# A nanobody against bacterial cytidine deaminase

The target is a bacterial cytidine deaminase: MLEAARAALENAYSPYSSIRVAAAVLTGSGQIYAGCNIENSSYSLTICAERSCLFHALVHGEREFKAMAIITDSEQVTSPCGACRQVLAEFAPQMPIIFANPQGERLFSVDQLLPAQFTLQK

The starting nanobody, numbered sequentially along its chain: QVKLQESGGGLVQPGESLTLSCAVSVRLSDFILVGWYRQAPGKQREMVASIINDVVLDYLDSVKGRFTVSRDNTKNTVKLQMNSLKPEDTAIYYCNAKGLRNGESYEYWGQGTQVTVSS

Backbone model:
């Protein structure tokens, strides 16, 4: 898994923060998809590695997700941002996540990162 | 009380193989991340191989292609097959298991098993 994330890290677009993040997701079909952060000067339009990774898998028809590994070259980033947590919770609320930076590894589950998930009742 | 017990270490010649085994005293399936770390004298402990759920997360670059990590949830064991051993693989090898409980990660370590590859 981390080999795919490391390859994607080289393609991160981060001219504004200089922080590179990449992710790899293992799907229910056994496939591995990768993504990296794609920044925008309008920061609200930035796509994080977690979202680009998940969307990569979704476009290929994947709907079951077993694990996500997230790496960064920054000591400042220790967990997924709130927007990424909401997006991950939509598709894989119980998926385990490994978030690694130069100082170590942290283990999360998606639903524990966003315990009061925003939802719309139909 | 959770206990991780390593076995299979020893003294070997370069190019030989060893299989390390870690017996876990509770259901291994309760742990999300399991794997092997090593520490050589005077060096920092480093990750050798790890599994998240049922998939290999990573291998240390210097052991890739030589070492194979596996977990057997029915036998509550984690194994490290070490082939083509080199003197630089000499270290104490530790089993580690990590899980999540009530939003908090927790982990357990084994006591370690010595692997010595003669120079």
């Amino acid at each position: 898994m981390l080999e795919a994330a490391r390859a994607a890290l080289e393609n991160a677009y981060s001219p504004y923060s200089s922080i590179r993040v990449a992710a790899a997701v293992l799907t229910g079909s056994g496939q591995i998809y990768a993504g990296c952060n794609i920044e925008n000067s309008s920061y609200s339009l930035t796509i994080c590695a977690e979202r680009s990774c998940l969307f990569h898998a979704l476009v290929h028809g994947e709907r079951e997700f077993k694990a996500m590994a997230i790496i960064t070259d920054s000591e400042q980033v220790t967990s997924p941002c709130g927007a990424c947590r909401q997006v991950l919770a939509e598709f894989a609320p119980q998926m385990p996540i490994i978030f690694a930076n130069p100082q170590g590894e942290r283990l999360f589950s998606v639903d524990q990162l966003l315990p009061a998930q925003f939802t719309l009742q139909k | 009380q959770v206990k991780l017990q390593e076995s299979g270490g020893g003294l070997v010649q370069p190019g030989e193989s060893l299989t390390l085994s870690c017996a876990v005293s509770v259901r291994l399936s309760d742990f999300i991340l399991v794997g092997w770390y090593r520490q050589a004298p005077g060096k920092q402990r480093e990750m050798v191989a790890s599994i998240i759920n049922d998939v290999v997360l990573d291998y240390l670059d210097s052991v890739k292609g030589r070492f194979t990590v596996s977990r057997d949830n029915t036998k509550n064991t984690v194994k490290l097959q070490m082939n083509s051993l080199k003197p630089e693989d000499t270290a104490i090898y530790y089993c580690n298991a990590k899980g999540l409980r009530n939003g908090e990660s927790y982990e357990y370590w084994g006591q370690g098993t010595q692997v010595t590859v003669s120079s």

All structures and binding effects here are computed, not measured, and may be mistaken.

## The CDR2 and CDR3 loops

The first step is N53F+V56L, in CDR2. The binder's Asn53 hydrogen-bonds to the backbone of target Lys66, and its Val56 grazes target Met1. Summed up briefly, the prediction is much worse. The variant finds no reliable placement, so neither substitution can be singled out. The starting design remains the parent sequence, the best so far, on which the next step builds.

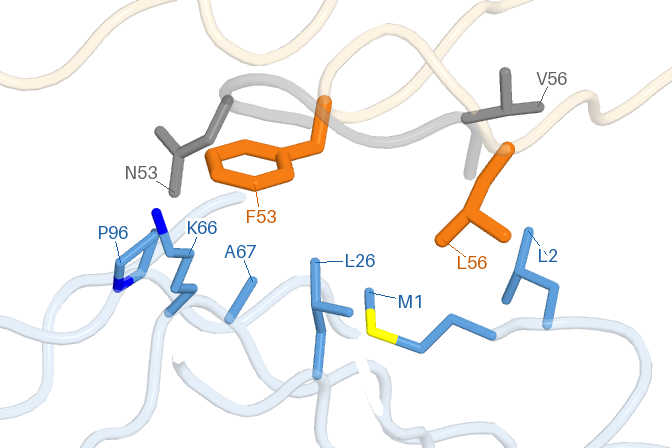
N53F+V56L near target Met1, Leu26 and Lys66, with old side chains gray, new ones orange and target residues blue. Each close-up shows one of several predicted models, with close polar atoms joined by dashes; some don't hold up in repeat predictions, and the text doesn't count them.

Next comes N102D, in CDR3, where Asn102 only brushes target Gln112. As far as predicted binding goes, N102D is about neutral. Asp102 makes no lasting contact, which suggests that this peripheral position contributes little as either an amide or an acid. The parent sequence is unchanged.

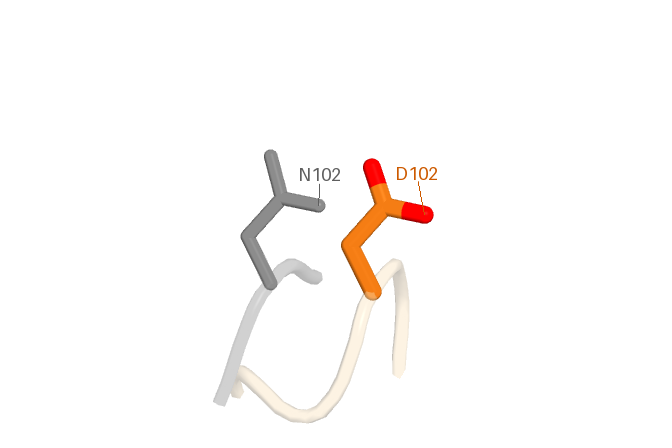
N102D, with no target residue close enough to be drawn.

## The surface around target Leu107

I32V+L100G shortens side chains in CDR1 and CDR3. Ile32 rests on target Pro96 and Leu107, while Leu100 covers target Leu107, Phe108 and Ser109. The pair reduces predicted affinity and is dropped. Val32 keeps only Pro96, and Gly100 just skims Leu107 and Ser109. Less nonpolar surface is probably buried, though the cost cannot be divided between the substitutions.

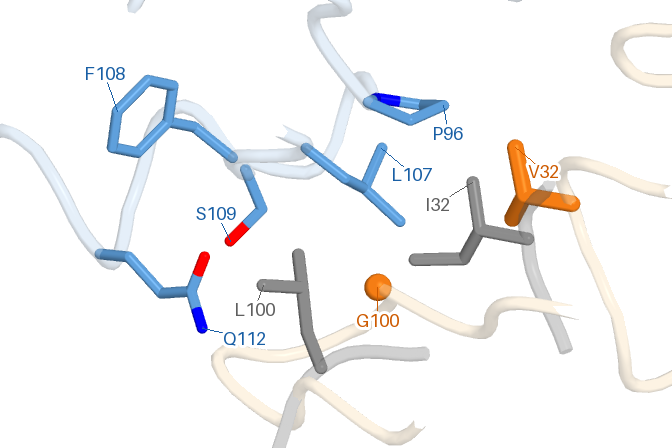
I32V+L100G beside target Pro96, Leu107, Phe108 and Ser109.

L57N+L100Q changes Leu100 again, along with Leu57 in CDR2, which forms backbone hydrogen bonds with target Met1 and Leu2 and lies against target Leu2 and Ile98. In short, the modelled result is far worse, and the parent sequence stays. No credible complex emerges. Amides give up favorable contacts with water when buried, and these largely nonpolar patches probably offer little in return.

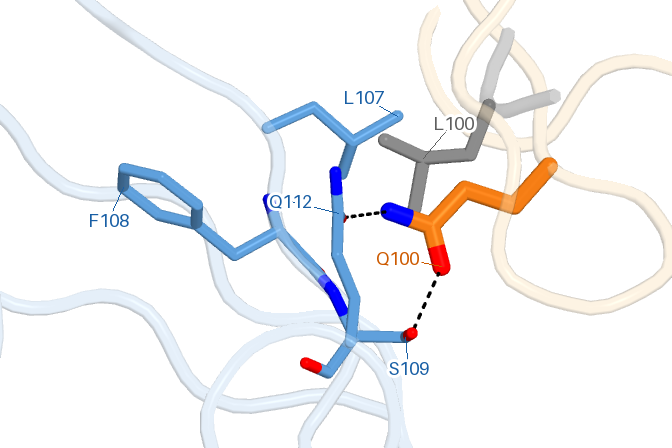
L100Q, from the L57N+L100Q pair, near target Leu107, Phe108 and Ser109.

## The target's amino terminus

L57Y puts an aromatic ring in place of the leucine that meets target Met1, Leu2 and Ile98. For predicted binding, L57Y is beneficial, and it enters the parent sequence. Tyr57 retains the backbone bonds and side-chain partners of leucine. Elsewhere, the binder's Lys98 gains contact with target Leu107, while its Asn53 loses the bond to target Lys66. The ring may fill the space beside Leu2 and Ile98 more completely.

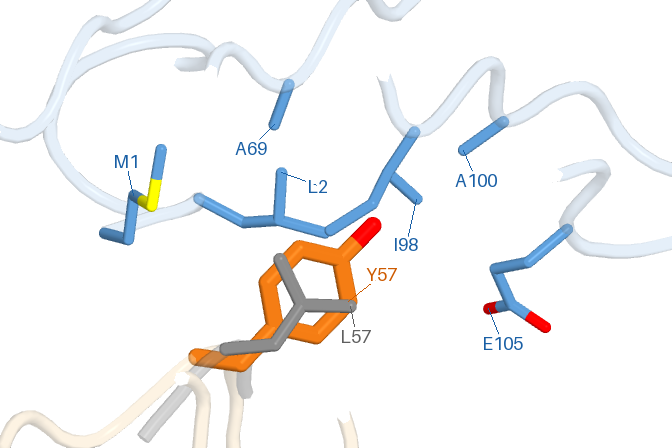
L57Y among target Met1, Leu2, Ala69 and Ile98.

Y57V then replaces that ring, still against target Leu2 and Ile98, with a short, branched side chain. The substitution sharply reduces predicted affinity and is discarded. The binder no longer docks convincingly. Since leucine and tyrosine both support a complex, nonpolar character alone seems insufficient: the side chain probably also needs reach.

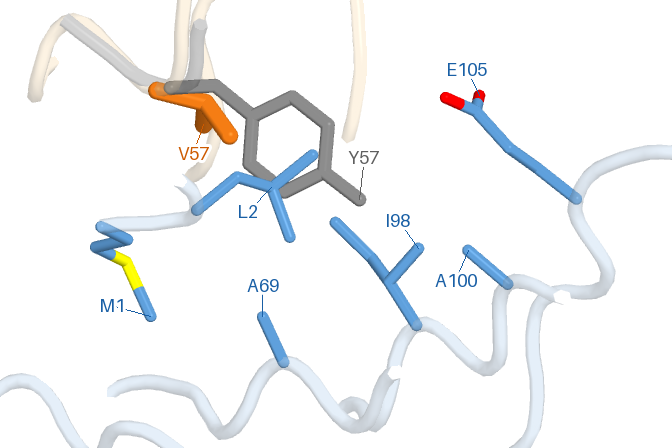
Y57V beside target Met1, Leu2 and Ile98.

## CDR3 along the target's strand

In L100W+S105G, the outgoing Leu100 touches target Pro96, Leu107, Phe108 and Ser109, and Ser105 lies at the fringe of target Leu107. In a word, the prediction is better, and both substitutions are carried forward.

Trp100 spans Pro96, Leu107 and Ser109, while Gly105 remains marginal. The binder's Lys98 gains a salt bridge to target Glu105, its Gly103 a backbone hydrogen bond to target Ser109, and its Tyr57 a contact with target Ala69. Meanwhile, binder Ile32 leaves target Pro96 and binder Ile52 leaves target Ile98. A broad indole and a flexible glycine may together seat the loop better, but their shares are unknown.

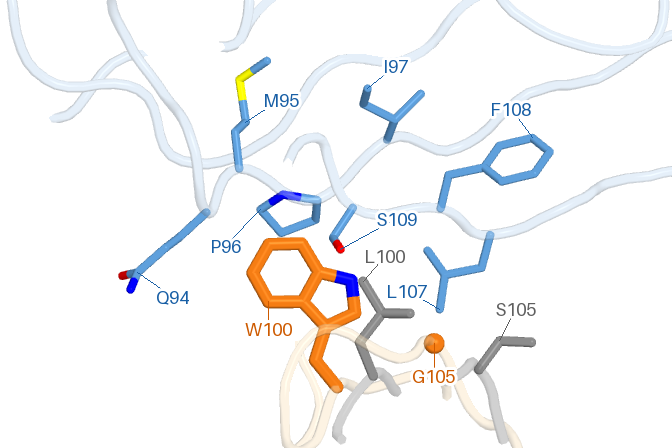
L100W+S105G near target Pro96, Leu107, Phe108 and Ser109.

K98M+Y106G alters the same loop. The binder's Lys98 pairs with target Glu105 and leans on target Leu107, which its Tyr106 touches lightly. Where modelled binding is concerned, the pair is strongly detrimental and is not kept. Met98 still meets Leu107 but cannot form a salt bridge, and Gly106 has no stable partner. The binder shifts: Tyr57 loses target Ala69 and its backbone bond to target Met1, and framework Lys64 loses its salt bridge to target Glu3. The missing charge, a looser loop, or both could be responsible.

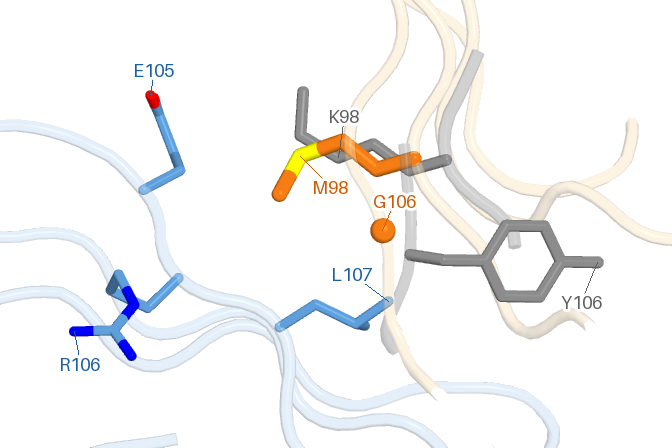
K98M+Y106G beside target Glu105, Arg106 and Leu107.

## CDR2 near target Ala67 and Leu26

I52N changes a binder residue that nestles against target Met1 and Ala67. It greatly reduces predicted affinity, so Ile52 stays. The variant has no dependable binding mode. Asparagine is not much smaller than isoleucine, so the likelier difficulty is a polar group between nonpolar neighbors.

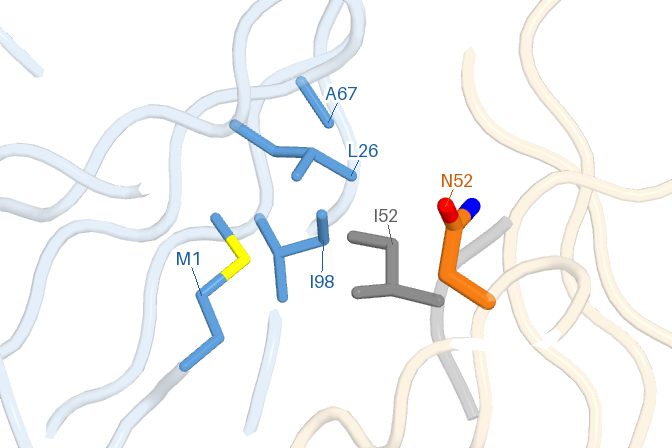
I52N, laid onto the earlier design's pose, near target Met1, Leu26, Ala67 and Ile98.

V55Y enlarges the binder side chain resting on target Leu26. Put briefly, the computed outcome is much worse, and the parent sequence keeps valine. Tyr55 still meets Leu26. Binder Ile32 and Ile52 regain target Pro96 and Ile98, respectively, but binder Gly103 loses its bond to target Ser109. In this background the ring may disturb the overall seating, although the contacts hardly explain so large a drop.

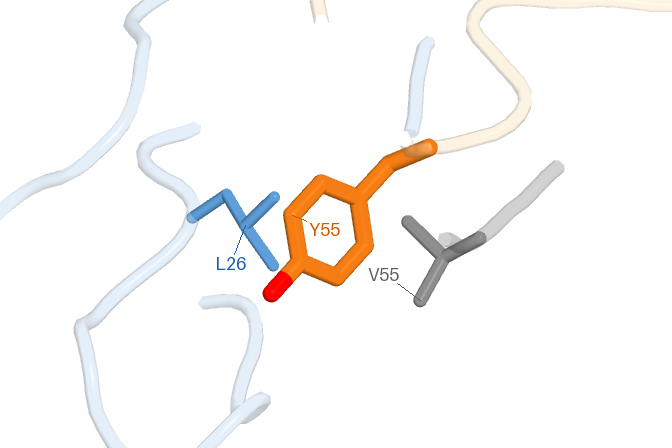
V55Y against target Leu26.

## CDR1 and CDR3 near target Pro96 and Leu107

I32W+W100L moves the tryptophan between loops. Ile32 at this point touches target Lys66, and Trp100 covers target Pro96, Leu107 and Ser109. As for predicted binding, the exchange is very detrimental and is set aside. Trp32 reaches Pro96 and Leu107, and Leu100 lies along Leu107, Phe108 and Ser109. However, binder Ile52 and Tyr57 lose their packing against target Met1, and the salt bridge from binder Lys64 to target Glu3 breaks. Covering one patch this way may tilt the binder away from the other.

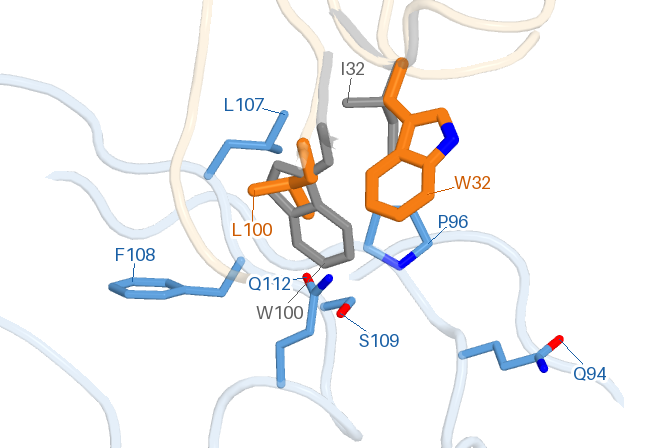
I32W+W100L near target Pro96, Leu107 and Ser109, with the old binder laid onto the new pose.

G105F adds a ring where the binder's glycine scarcely reaches target Leu107. The substitution lowers predicted affinity, and glycine is retained. Phe105 does settle against Leu107, binder Ile32 regains target Pro96, and binder Tyr57 hydrogen-bonds to target Glu105. Yet CDR3 loses both the Lys98 salt bridge to target Glu105 and the Gly103 bond to target Ser109. The new contacts apparently do not repay that loss.

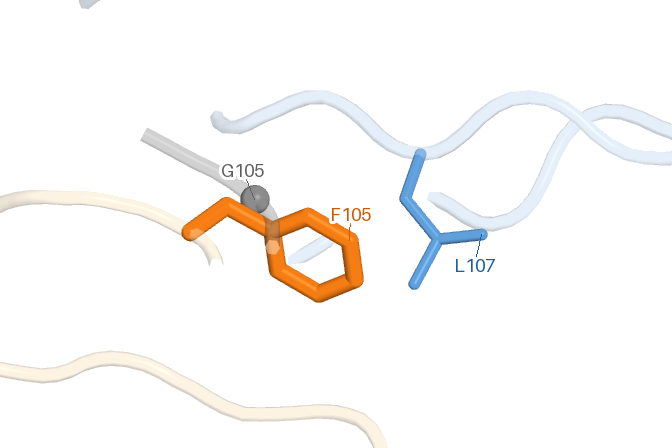
G105F beside target Leu107.

## Near target Lys66, Arg6 and Gln112

N53F+V55Y combines substitutions met earlier. In the parent sequence, Asn53 grazes target Leu26 and Val55 rests on it. The one-word prediction is better, and the pair joins the parent sequence. Phe53 lies against target Lys66, whose long aliphatic stem can suit a ring, and Tyr55 extends from Leu26 to target Gly30. Binder Ile52 gives up target Ala67.

Because V55Y alone fares badly in the same parent sequence, Phe53 makes the difference when Tyr55 is present, perhaps by helping the loop seat the second ring. N53F is never tested alone, and its poor showing with V56L in the starting design suggests that it too depends on context.

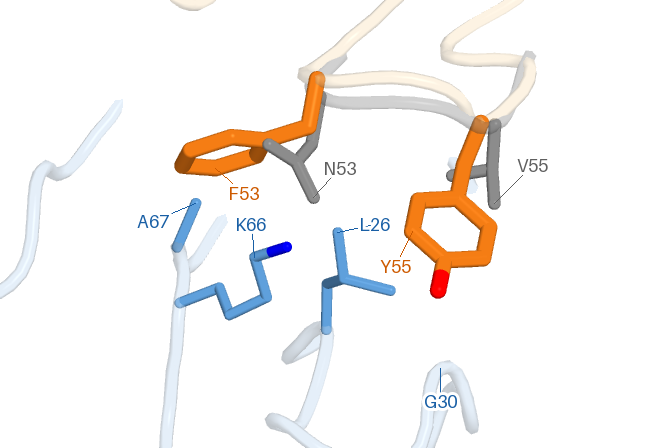
N53F+V55Y beside target Leu26, Gly30, Lys66 and Ala67.

D58R reverses the charge of a CDR2 residue that touches target Leu2 and forms a salt bridge with target Arg6. For expected binding, D58R is severely detrimental, and Asp58 stays. No trustworthy arrangement is found. An arginine facing Arg6 would plausibly turn attraction into repulsion.

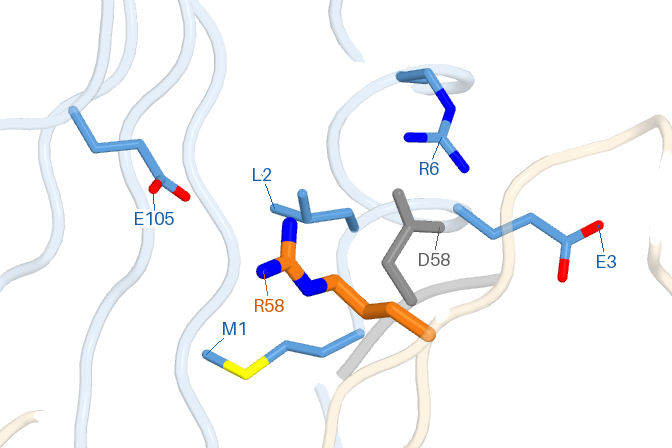
D58R, laid onto the earlier design's pose, near target Leu2, Glu3 and Arg6.

G105A adds a methyl group to the binder's Gly105, which lightly touches target Leu107 and Gln112. The substitution markedly reduces predicted affinity and is not adopted. Ala105 contacts Leu107 and binder Ile52 regains target Ala67. However, binder Lys98 loses Leu107, and Trp100 trades target Pro96 and Ile98 for Gln112. With both alanine and phenylalanine unfavorable, the loop may prefer a conformation open to glycine, though the size of alanine's penalty is unexplained.

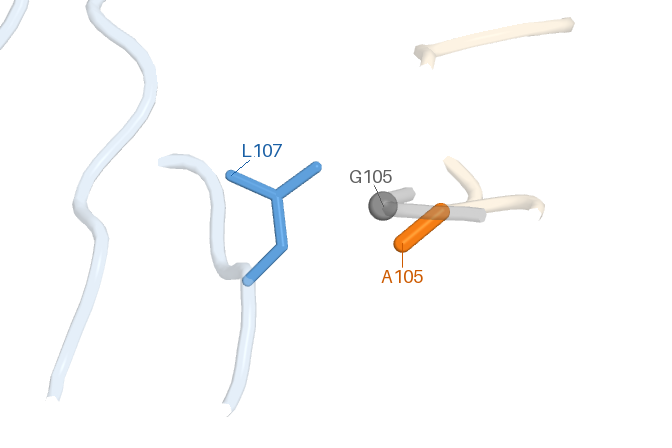
G105A next to target Leu107.

## The whole interface

The best design carries N53F+V55Y+L57Y+L100W+S105G. It is predicted to bind far better than the start, and its interface is modelled with confidence.

Its sequence is: QVKLQESGGGLVQPGESLTLSCAVSVRLSDFILVGWYRQAPGKQREMVASIIFDYVYDYLDSVKGRFTVSRDNTKNTVKLQMNSLKPEDTAIYYCNAKGWRNGEGYEYWGQGTQVTVSS

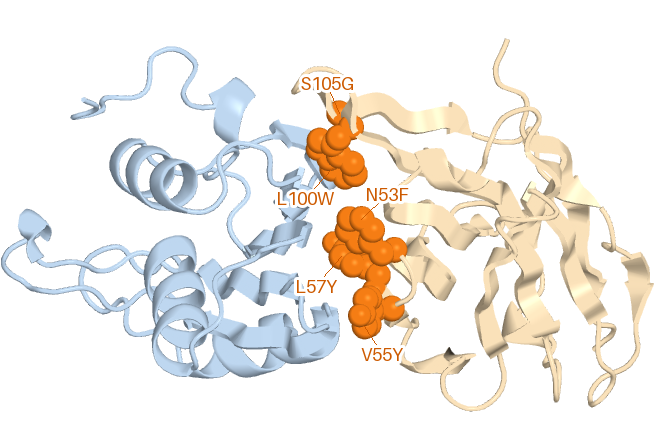
The final complex, with the target pale blue, the binder pale orange and side chains that differ from the start as orange spheres.

The predictions favor a binder that covers two largely nonpolar patches at once. At the target's amino terminus, they favor a long, preferably aromatic residue at binder position 57, bonded to the backbone of target Met1 and Leu2 and reaching target Ala69 and Ile98. Beside it belong a nonpolar Ile52 and the paired rings of Phe53 and Tyr55, facing target Lys66, Leu26 and Gly30. On the other patch, they favor Trp100 across target Pro96, Ile98, Leu107 and Ser109, accompanied by Gly105, with binder Gly103 bonded to Ser109.

Complementary charges border these patches: binder Asp58 faces target Arg6, binder Lys64 faces target Glu3, and binder Lys98 faces target Glu105. The predictions disfavor short or polar side chains at the main nonpolar contacts, a positive charge at binder position 58, Tyr55 without Phe53, and added bulk at binder position 105 that gains a local contact while unsettling the rest of CDR3.